Side-chain replacements in a nanobody modelled against the toxin HigB-2

The target is HigB-2, the toxin of a bacterial toxin-antitoxin pair. Its binding site spans an early helix, the face of a β-sheet, a loop and the C-terminal helix. The binder is a 113-residue nanobody, numbered sequentially along its chain rather than by an antibody scheme. All structures and binding effects here are model predictions, and experiments might show otherwise.

Target sequence: MKSVFVESTIFEKYRDEYLSDEEYRLFQAELMLNPKLGDVIQGTGGLRKIRVASKGKGKRGGSRIIYYFLDEKRRFYLLTIYGKNEMSDLNANQRKQLMAFMEAWRNEQS

Starting binder: EVQLVESGGGVVQPGGSLRLSCVASRITYGIMLMAWYRQTPGNQRDWLATIDFLDSTKYADSVKGRFTVSRDNAKNTVYLQMNSLRPEDTALYYCRDDFFRYWGQGTLVTVSS

Predicted structure:
């Protein structure tokens, strides 16, 4: 059974800034073997964050990808990608909004 | 069901400014992933800008520095501030919910002297 990757517009438009094609292919292969490899972002309805080594960038590491894995369809939704210092962590209000959003979205998938 | 409604279009002189709004109705959780597009007659819709749930923004080269996207999730609204408008910015402007993949019906911007 093959997994499917669905990219957001942000992920699609800017992936090459952060990952080579080979790095992206390796990341996809890793996720297919272990879909829950990324850390759950608490209170967001199942979003995960995974750190990905990218383009040999230095001591601060590579990129972060936020994704959702829809287990019953083995489908990954790749929502955004950013560098280590480009974003703050989610605050409590953002997590609450994402929880409600993910619940509504999941209900539309059934 | 989500419904997207754009507003704020109109006629403006070159060098002028407009602020477009995209309001999402029938939801309480805010707009998480939103994109602005525009379309000229006889062409496909061109991507302009995105904003994600972390308020990270991206822009097409043709509008960088002139257009700014922002969000007010308490009002389920995304804005497109358009400055230094040019005749080639004349188009029908659409918002799109990038996650649920719904389109608005568009708002017309005309830039002419």
């Amino acid at each position: 059974m093959k997994s499917v990757f669905v990219e957001s517009t942000i992920f699609e438009k800017y992936r090459d800034e952060y990952l080579s094609d080979e790095e992206y292919r390796l990341f996809q292969a890793e996720l297919m073997l272990n879909p829950k490899l990324g850390d759950v972002i608490q209170g967001t309805g199942g979003l995960r964050k995974i750190r990905v080594a990218s383009k040999g960038k230095g001591k601060r590491g590579g990129s972060r990808i936020i994704y959702y894995f829809l287990d019953e369809k083995r489908r990954f939704y790749l929502l955004t990608i950013y560098g280590k210092n480009e974003m703050s962590d989610l605050n409590a209000n953002q997590r609450k909004q994402l929880m409600a959003f993910m619940e509504a979205w999941r209900n539309e998938q059934s | 069901e989500v419904q997207l409604v754009e507003s704020g279009g109109g006629v403006v002189q070159p060098g002028g400014s407009l602020r477009l709004s995209c309001v999402a109705s029938r939801i309480t959780y805010g707009i998480m992933l939103m994109a602005w597009y525009r379309q000229t007659p006889g062409n496909q819709r061109d991507w302009l800008a995105t904003i994600d749930f972390l308020d990270s923004t991206k822009y097409a080269d043709s509008v960088k520095g002139r257009f700014t996207v922002s969000r007010d999730n308490a009002k389920n609204t995304v804005y497109l501030q358009m400055n230094s408008l040019r005749p080639e910015d004349t188009a029908l402007y659409y918002c799109r919910d990038d996650f649920f993949r719904y389109w608005g019906q568009g708002t017309l911007v005309t830039v002419s002297s």

Each variant is built on, and compared with, the best design so far, called the incumbent. All replacements are in the binder.

1. L33F and K58S. In CDR1, Leu33 grazes target Ser8 and Leu79; in CDR2, Lys58 rests on target Ile10 and Tyr14. Modelled against the target, this variant shows a loss in affinity. Phe33 packs on Ile10 and Leu79, but Ser58 reaches only Tyr14, and binder Trp47 and Phe53 lose contact with Tyr14 and Leu79, respectively. The added ring may not repay the packing lost around it.

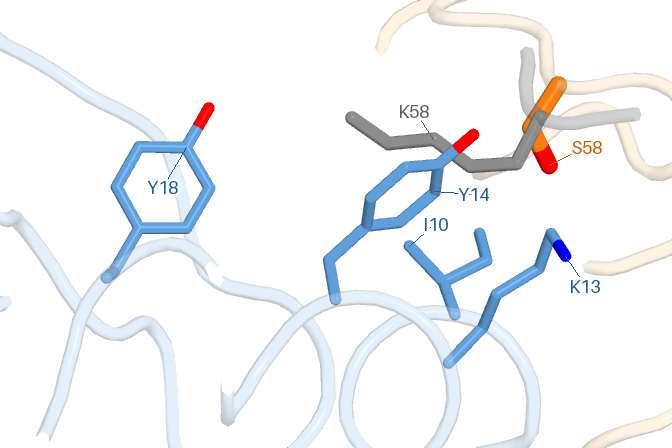
K58S beside target Ile10, Lys13, Tyr14 and Tyr18, with the old side chain gray, the new one orange and target residues blue. In every panel, a dashed line is a polar contact in that particular model; the discussion ignores those that don't recur across predictions.

2. Y29N and K58P. Tyr29 of CDR1 lies on Ala100, Phe101 and Ala104 of the target's C-terminal helix, and Lys58 on target Ile10 and Tyr14. The pair is predicted to weaken the interaction greatly. No reliable binding arrangement emerges, so contacts offer no explanation. Asparagine gives up an aromatic surface and proline constrains the backbone; either could be responsible.

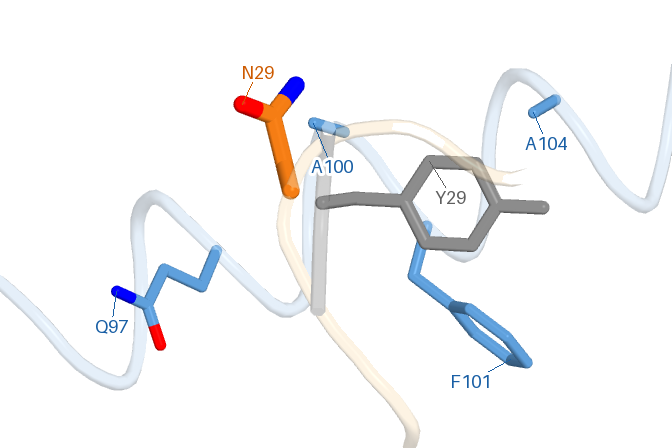
Y29N with target Gln97, Ala100, Phe101 and Ala104.

3. M32Q and F100Y. Met32 of CDR1 touches target Leu98 and Phe101, while Phe100 of CDR3 lies against target Phe101, Trp105 and Glu108. When these replacements enter the incumbent, predicted binding is greatly improved, and both are carried forward. Gln32 retains methionine's partners. Tyr100 keeps the aromatic packing and adds a hydrogen bond to Glu108. Tyrosine plausibly suits a hydrophobic patch with an acidic edge, although its share of the gain cannot be separated from that of Gln32.

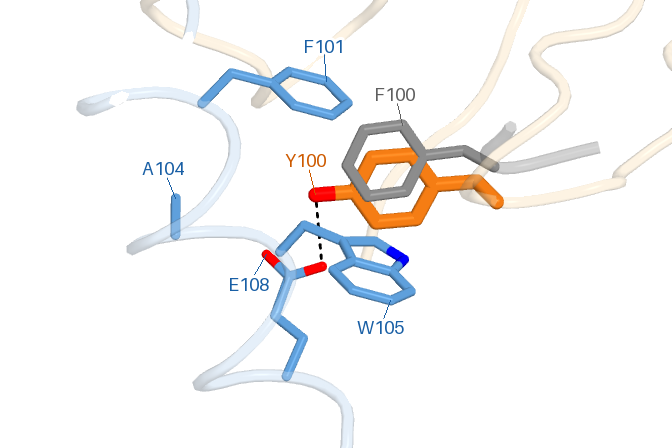
F100Y with target Phe101, Ala104, Trp105 and Glu108.

4. G30M and D98L. Gly30 of CDR1 scarcely meets target Phe101. Asp98 of CDR3 contacts target Ser8 and Thr9, hydrogen bonding to Thr9 through both that residue's side chain and its backbone. The prediction flags a large affinity loss, and the incumbent stays. Met30 packs on target Ala100 and Phe101, displacing contacts there from binder Ile27 and Tyr29. Leu98 touches Thr9 and Ile10 but bonds only backbone to backbone, so losing aspartate's hydrogen-bond acceptors is a likely cost.

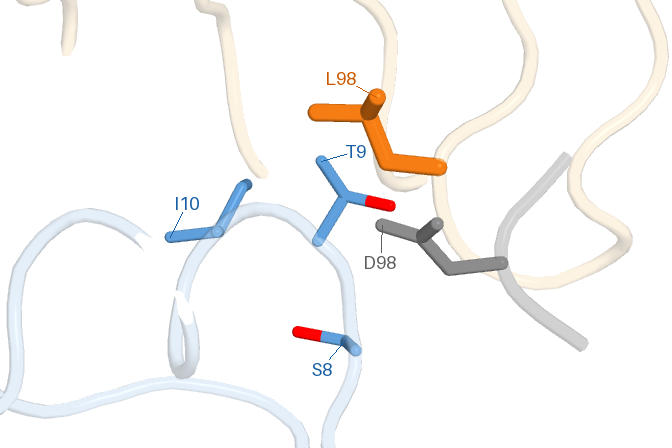
D98L with target Ser8, Thr9 and Ile10.

5. L54Y and D97N. Leu54 of CDR2 sits on the target's loop residues Met87 and Leu90, and Asp97 of CDR3 only brushes target Phe101. With these replacements, the complex is expected to form much more readily, and the variant becomes the incumbent. Tyr54 keeps both loop contacts, packs on and hydrogen bonds to target Tyr82, and gains a backbone hydrogen bond with target Gln94. Binder Ile27 also picks up target Ala104 and Trp105. The longer, hydroxyl-tipped ring seems the likelier contributor, since Asn97 remains marginal to the interface, but removing a charge could matter too.

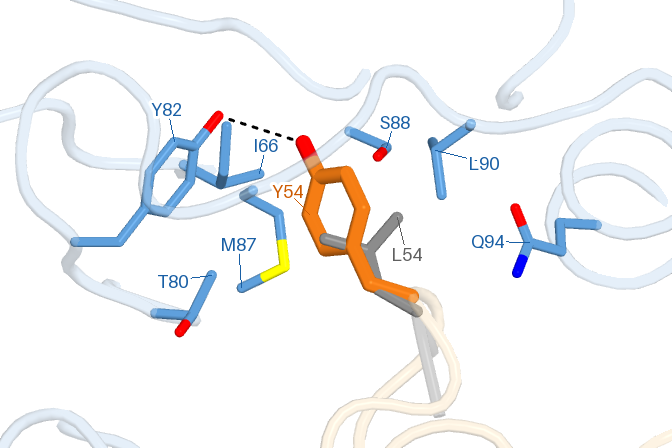
L54Y with target Tyr82, Met87, Leu90 and Gln94.

6. Y29L and Y54L. Tyr29 now rests on target Gln97 and Ala100, while Tyr54 engages target Tyr82, Met87, Leu90 and Gln94. Following these replacements, computed binding is sharply reduced. Leu29 has no stable partner, Leu54 holds only Met87 and Leu90, and binder Ile27 leaves target Ala104 and Trp105. Leucine appears to lack the reach and polar tip useful at these positions.

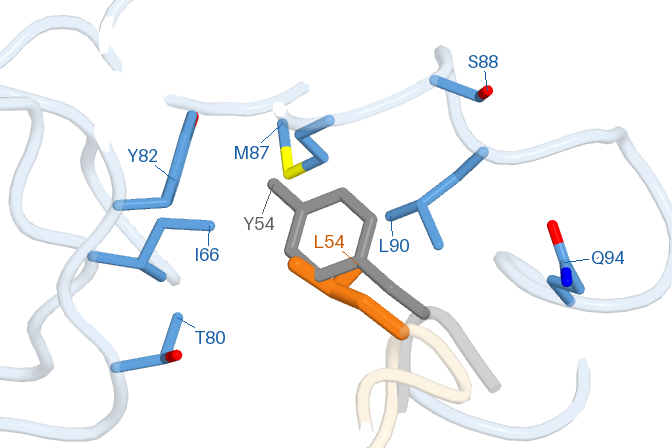
Y54L with target Tyr82, Met87, Leu90 and Gln94.

7. Y29L and D55S. Tyr29 covers target Gln97 and Ala100, and Asp55 of CDR2 hydrogen bonds to target Gln94. Modelled against the target, the variant shows a large loss in affinity. Leu29 only skims target Phe101, Ser55 makes no lasting contact, and binder Ile27 loses its hold on the C-terminal helix. Serine is probably too short to replace aspartate's bond, and Tyr29 may help position CDR1.

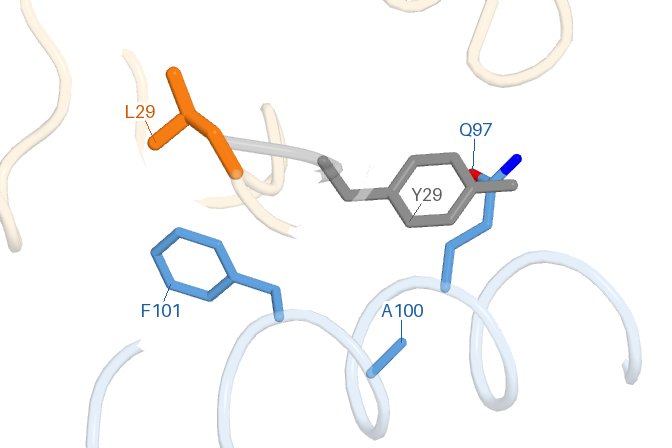
Y29L with target Gln97, Ala100 and Phe101.

8. Y54L and Y100F. Tyr54 hydrogen bonds with target Tyr82 and Gln94, and Tyr100 with target Glu108. Restoring both original residues is predicted to weaken the interaction greatly. Leu54 keeps only target Met87 and Leu90, and Phe100 only target Phe101 and Trp105. Because Gln32 and Asn97 are still present, the earlier gains evidently depend on at least one of the two tyrosines.

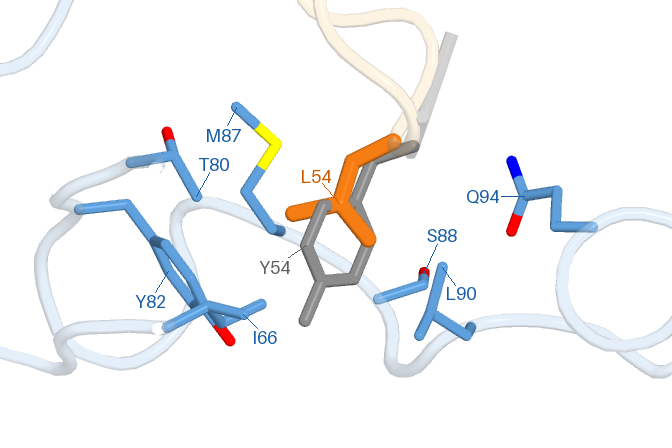
Y54L among target Ile66, Thr80, Tyr82, Met87 and Leu90.

9. D52S and Y54R. Asp52 of CDR2 packs against target Ile10, and Tyr54 spans target Tyr82, Met87, Leu90 and Gln94. When these replacements enter the incumbent, predicted binding is severely weakened. The model settles on no dependable placement, leaving the cause open. A flexible, charged arginine may be a poor substitute for a ring on this largely hydrophobic surface.

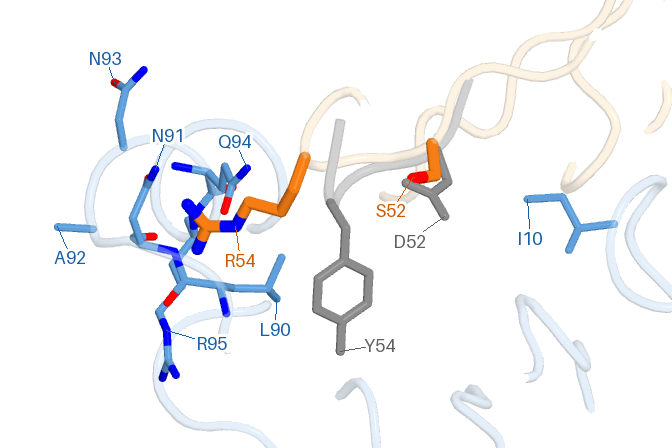
Y54R and D52S, laid onto the incumbent's pose, with target Ile10, Leu90, Gln94 and Arg95.

10. Y29F and Y54L. Tyr29 contacts target Gln97 and Ala100; Tyr54 contacts target Tyr82, Gln94 and the intervening loop. The prediction flags a large drop in affinity. Phe29 merely grazes target Phe101, Leu54 again forfeits Tyr82 and Gln94, and binder Ile27 loses target Ala104 and Trp105. A ring alone does not seem to reproduce Tyr29's placement, though Y54L could account for the drop.

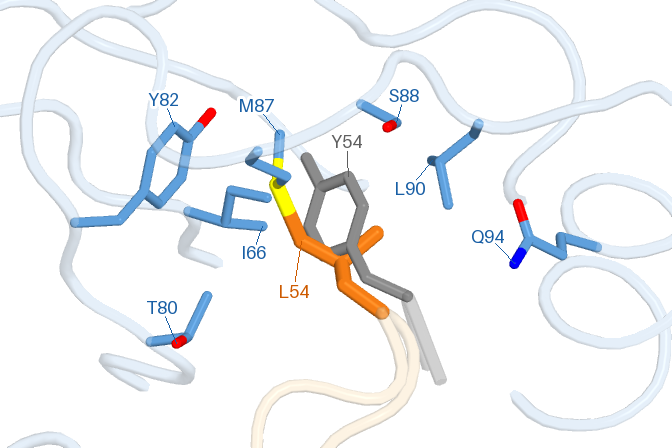
Y54L near target Tyr82, Met87, Ser88, Leu90 and Gln94.

11. L33F and K58Y. In the incumbent, Leu33 packs on target Leu79 and Lys58 on target Tyr14. With these replacements, the complex is expected to form less readily. Phe33 adds target Leu98 and Phe101, and Tyr58 adds target Ile10, but binder Gln32 loses Leu98 and binder Ile27 loses target Trp105. As in variant 1, Phe33 may gain contacts at its neighbors' expense.

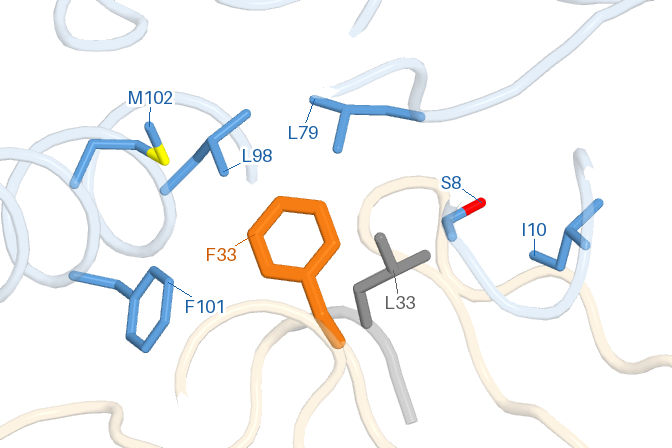
L33F with target Ile10, Leu79, Leu98 and Phe101.

12. S56K and Y100F. Ser56 of CDR2 touches target Met87, and Tyr100 packs on the C-terminal helix while bonding to target Glu108. Following these replacements, computed binding is reduced. Lys56 reaches target Ile10 and Tyr14, hydrogen bonds to target Tyr18 and forms a salt bridge with target Glu86. Phe100 keeps its packing but lacks the hydrogen bond. Lysine's new interactions, which carry a desolvation cost, may not offset that loss.

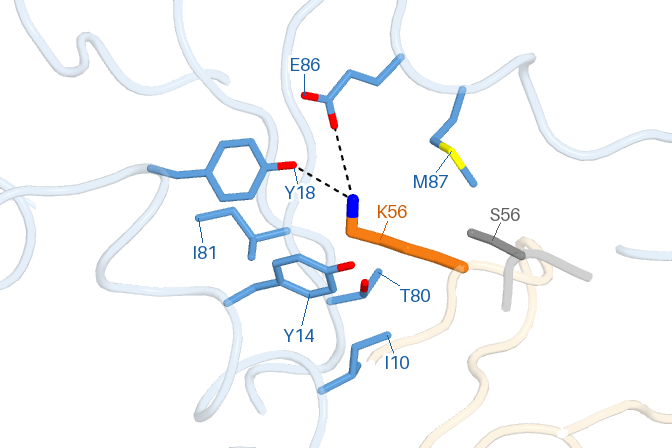
S56K with target Ile10, Tyr14, Tyr18, Glu86 and Met87.

13. Y54H and D98Y. Tyr54 bonds with target Tyr82 and Gln94, and Asp98 with target Thr9. Modelled against the target, this variant shows a steep loss in affinity. With no trustworthy pose, the reason is conjectural: histidine is shorter than tyrosine, and a bulky ring at position 98 may not fit where aspartate does.

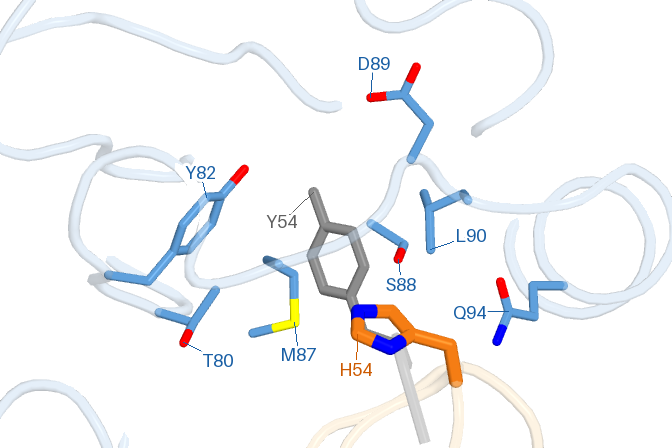
Y54H, laid onto the incumbent's pose, with target Tyr82, Met87, Leu90 and Gln94.

14. A35F and Y54L. Ala35 of CDR1 sits against target Thr9, and Tyr54 against target Tyr82, Met87 and Leu90. The pair is predicted to weaken the interaction greatly. No convincing complex is obtained. The other Y54L variants retain a defined pose, which suggests that Phe35 crowds the space beside Thr9.

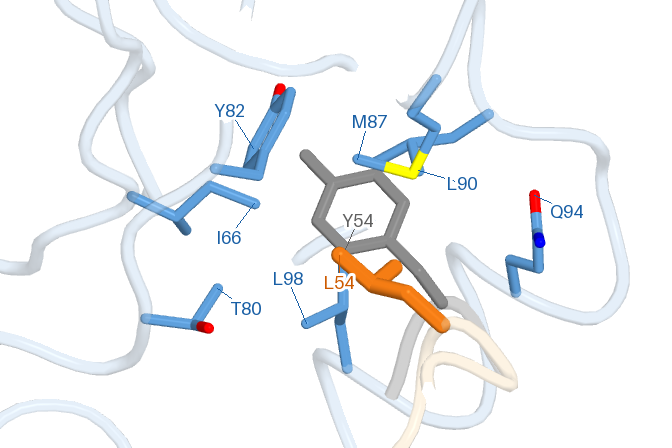
Y54L with target Tyr82, Met87, Leu90, Gln94 and Leu98.

15. D52W and F53W. Asp52 touches target Ile10, and Phe53 of CDR2 occupies a hydrophobic patch formed by target Leu47, Ile66, Leu79 and Leu98. When these replacements enter the incumbent, predicted binding is much weakened. Both tryptophans keep the old partners, with Trp52 adding target Thr80 and Trp53 target Leu90. However, binder Tyr29 shifts toward target Glu108 and binder Ile27 loses its helix contacts, so the extra bulk may force a poorer overall fit.

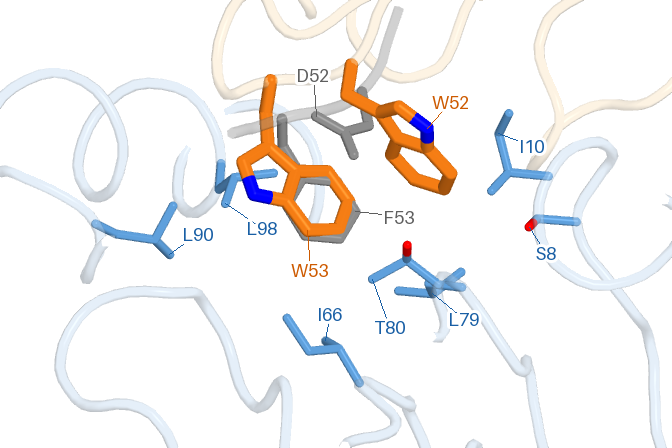
F53W and D52W with target Ile10, Ile66, Leu79, Thr80, Leu90 and Leu98.

16. D55Y and Y100F. Asp55 hydrogen bonds to target Gln94, and Tyr100 to target Glu108. The prediction flags a large affinity loss. Both new rings pack on those partners without bonding, and the unchanged binder Tyr54 loses target Tyr82 and its backbone bond with Gln94. The loss exceeds that of variant 12, which shares Y100F, consistent with Tyr55 disturbing its neighbor.

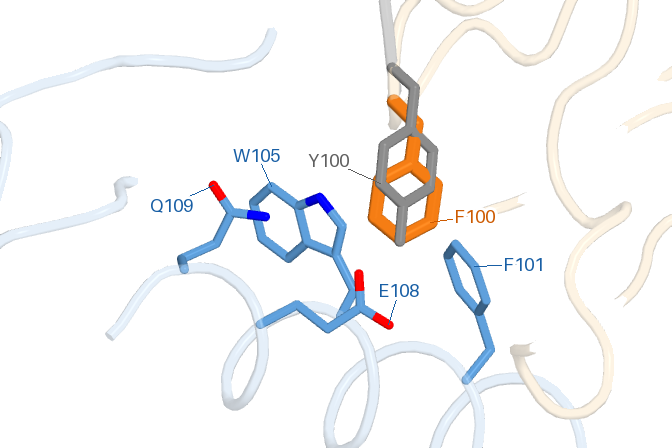
Y100F with target Phe101, Trp105, Glu108 and Gln109.

17. Y29F and D98E. Tyr29 lies on target Gln97 and Ala100, and Asp98 bonds to the side chain and backbone of target Thr9. With these replacements, the complex is expected to form far less readily. Phe29 only brushes target Phe101, and binder Ile27 again leaves the helix. Glu98, like leucine earlier, bonds to Thr9 only backbone to backbone, suggesting that aspartate's length matters and its charge alone is not enough.

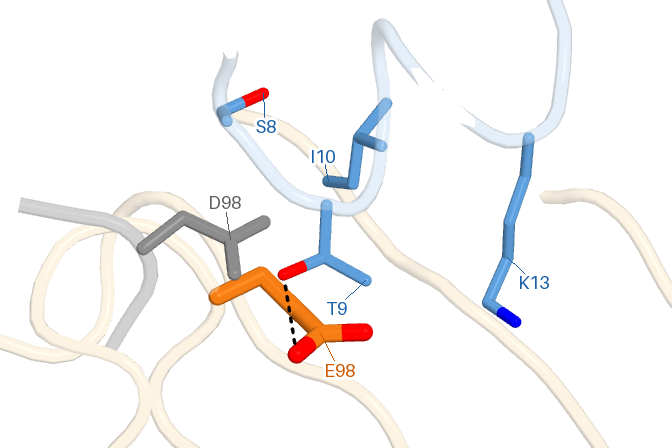
D98E with target Ser8, Thr9, Ile10 and Lys13.

18. G30T and D55Y. Gly30 lies at the fringe of target Phe101, and Asp55 bonds to target Gln94. Following these replacements, computed binding is greatly reduced. Thr30 adds no real packing, Tyr55 hardly reaches Gln94, and binder Ile27 loses target Phe101, Ala104 and Trp105. Besides the missing hydrogen bond, a side chain at position 30 may reshape CDR1, as Met30 also appears to do.

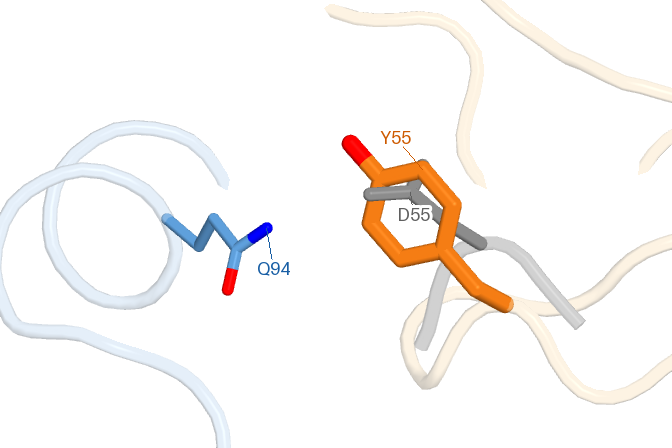
D55Y with target Gln94.

The best design overall is variant 5, which carries M32Q, L54Y, D97N and F100Y. It is predicted to bind far better than the starting nanobody, with a confidently modelled interface.

Final binder: EVQLVESGGGVVQPGGSLRLSCVASRITYGIQLMAWYRQTPGNQRDWLATIDFYDSTKYADSVKGRFTVSRDNAKNTVYLQMNSLRPEDTALYYCRNDFYRYWGQGTLVTVSS

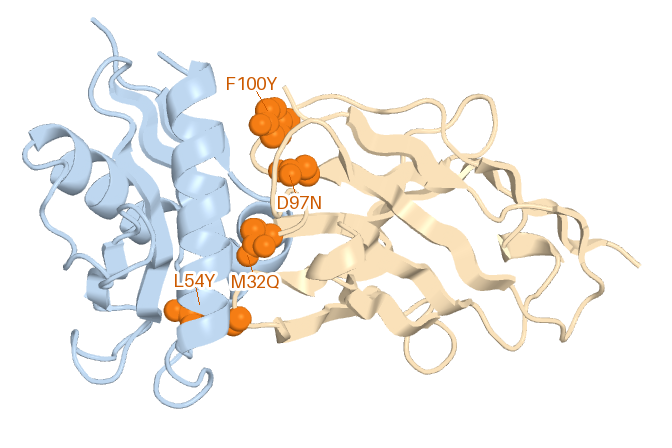
The final complex, with the target pale blue, the binder pale orange and side chains that differ from the start as orange spheres.

The predictions favor a binder that covers this target's hydrophobic surfaces and hydrogen bonds at their edges. Phenylalanine at binder position 53 fills the patch around target Leu47, Ile66, Leu79 and Leu98, while binder Ile27, Phe99 and Tyr100 cover target Phe101 and Trp105. Tyrosine is favored at 54 and 100, where it both packs and bonds, to target Tyr82 and Glu108 respectively, and at 29, against target Gln97 and Ala100. Aspartate suits 55 and 98, facing target Gln94 and Thr9, and small residues suit 30 and 35.

Since replacements come in pairs, these individual preferences remain inferences. The predictions discourage removing the tyrosine hydroxyls, lengthening Asp98 and adding bulk at 33, 35, 52, 53 or 55. Extra local contacts often accompany weaker predicted binding, especially when binder Ile27 loses its grip on the target's C-terminal helix.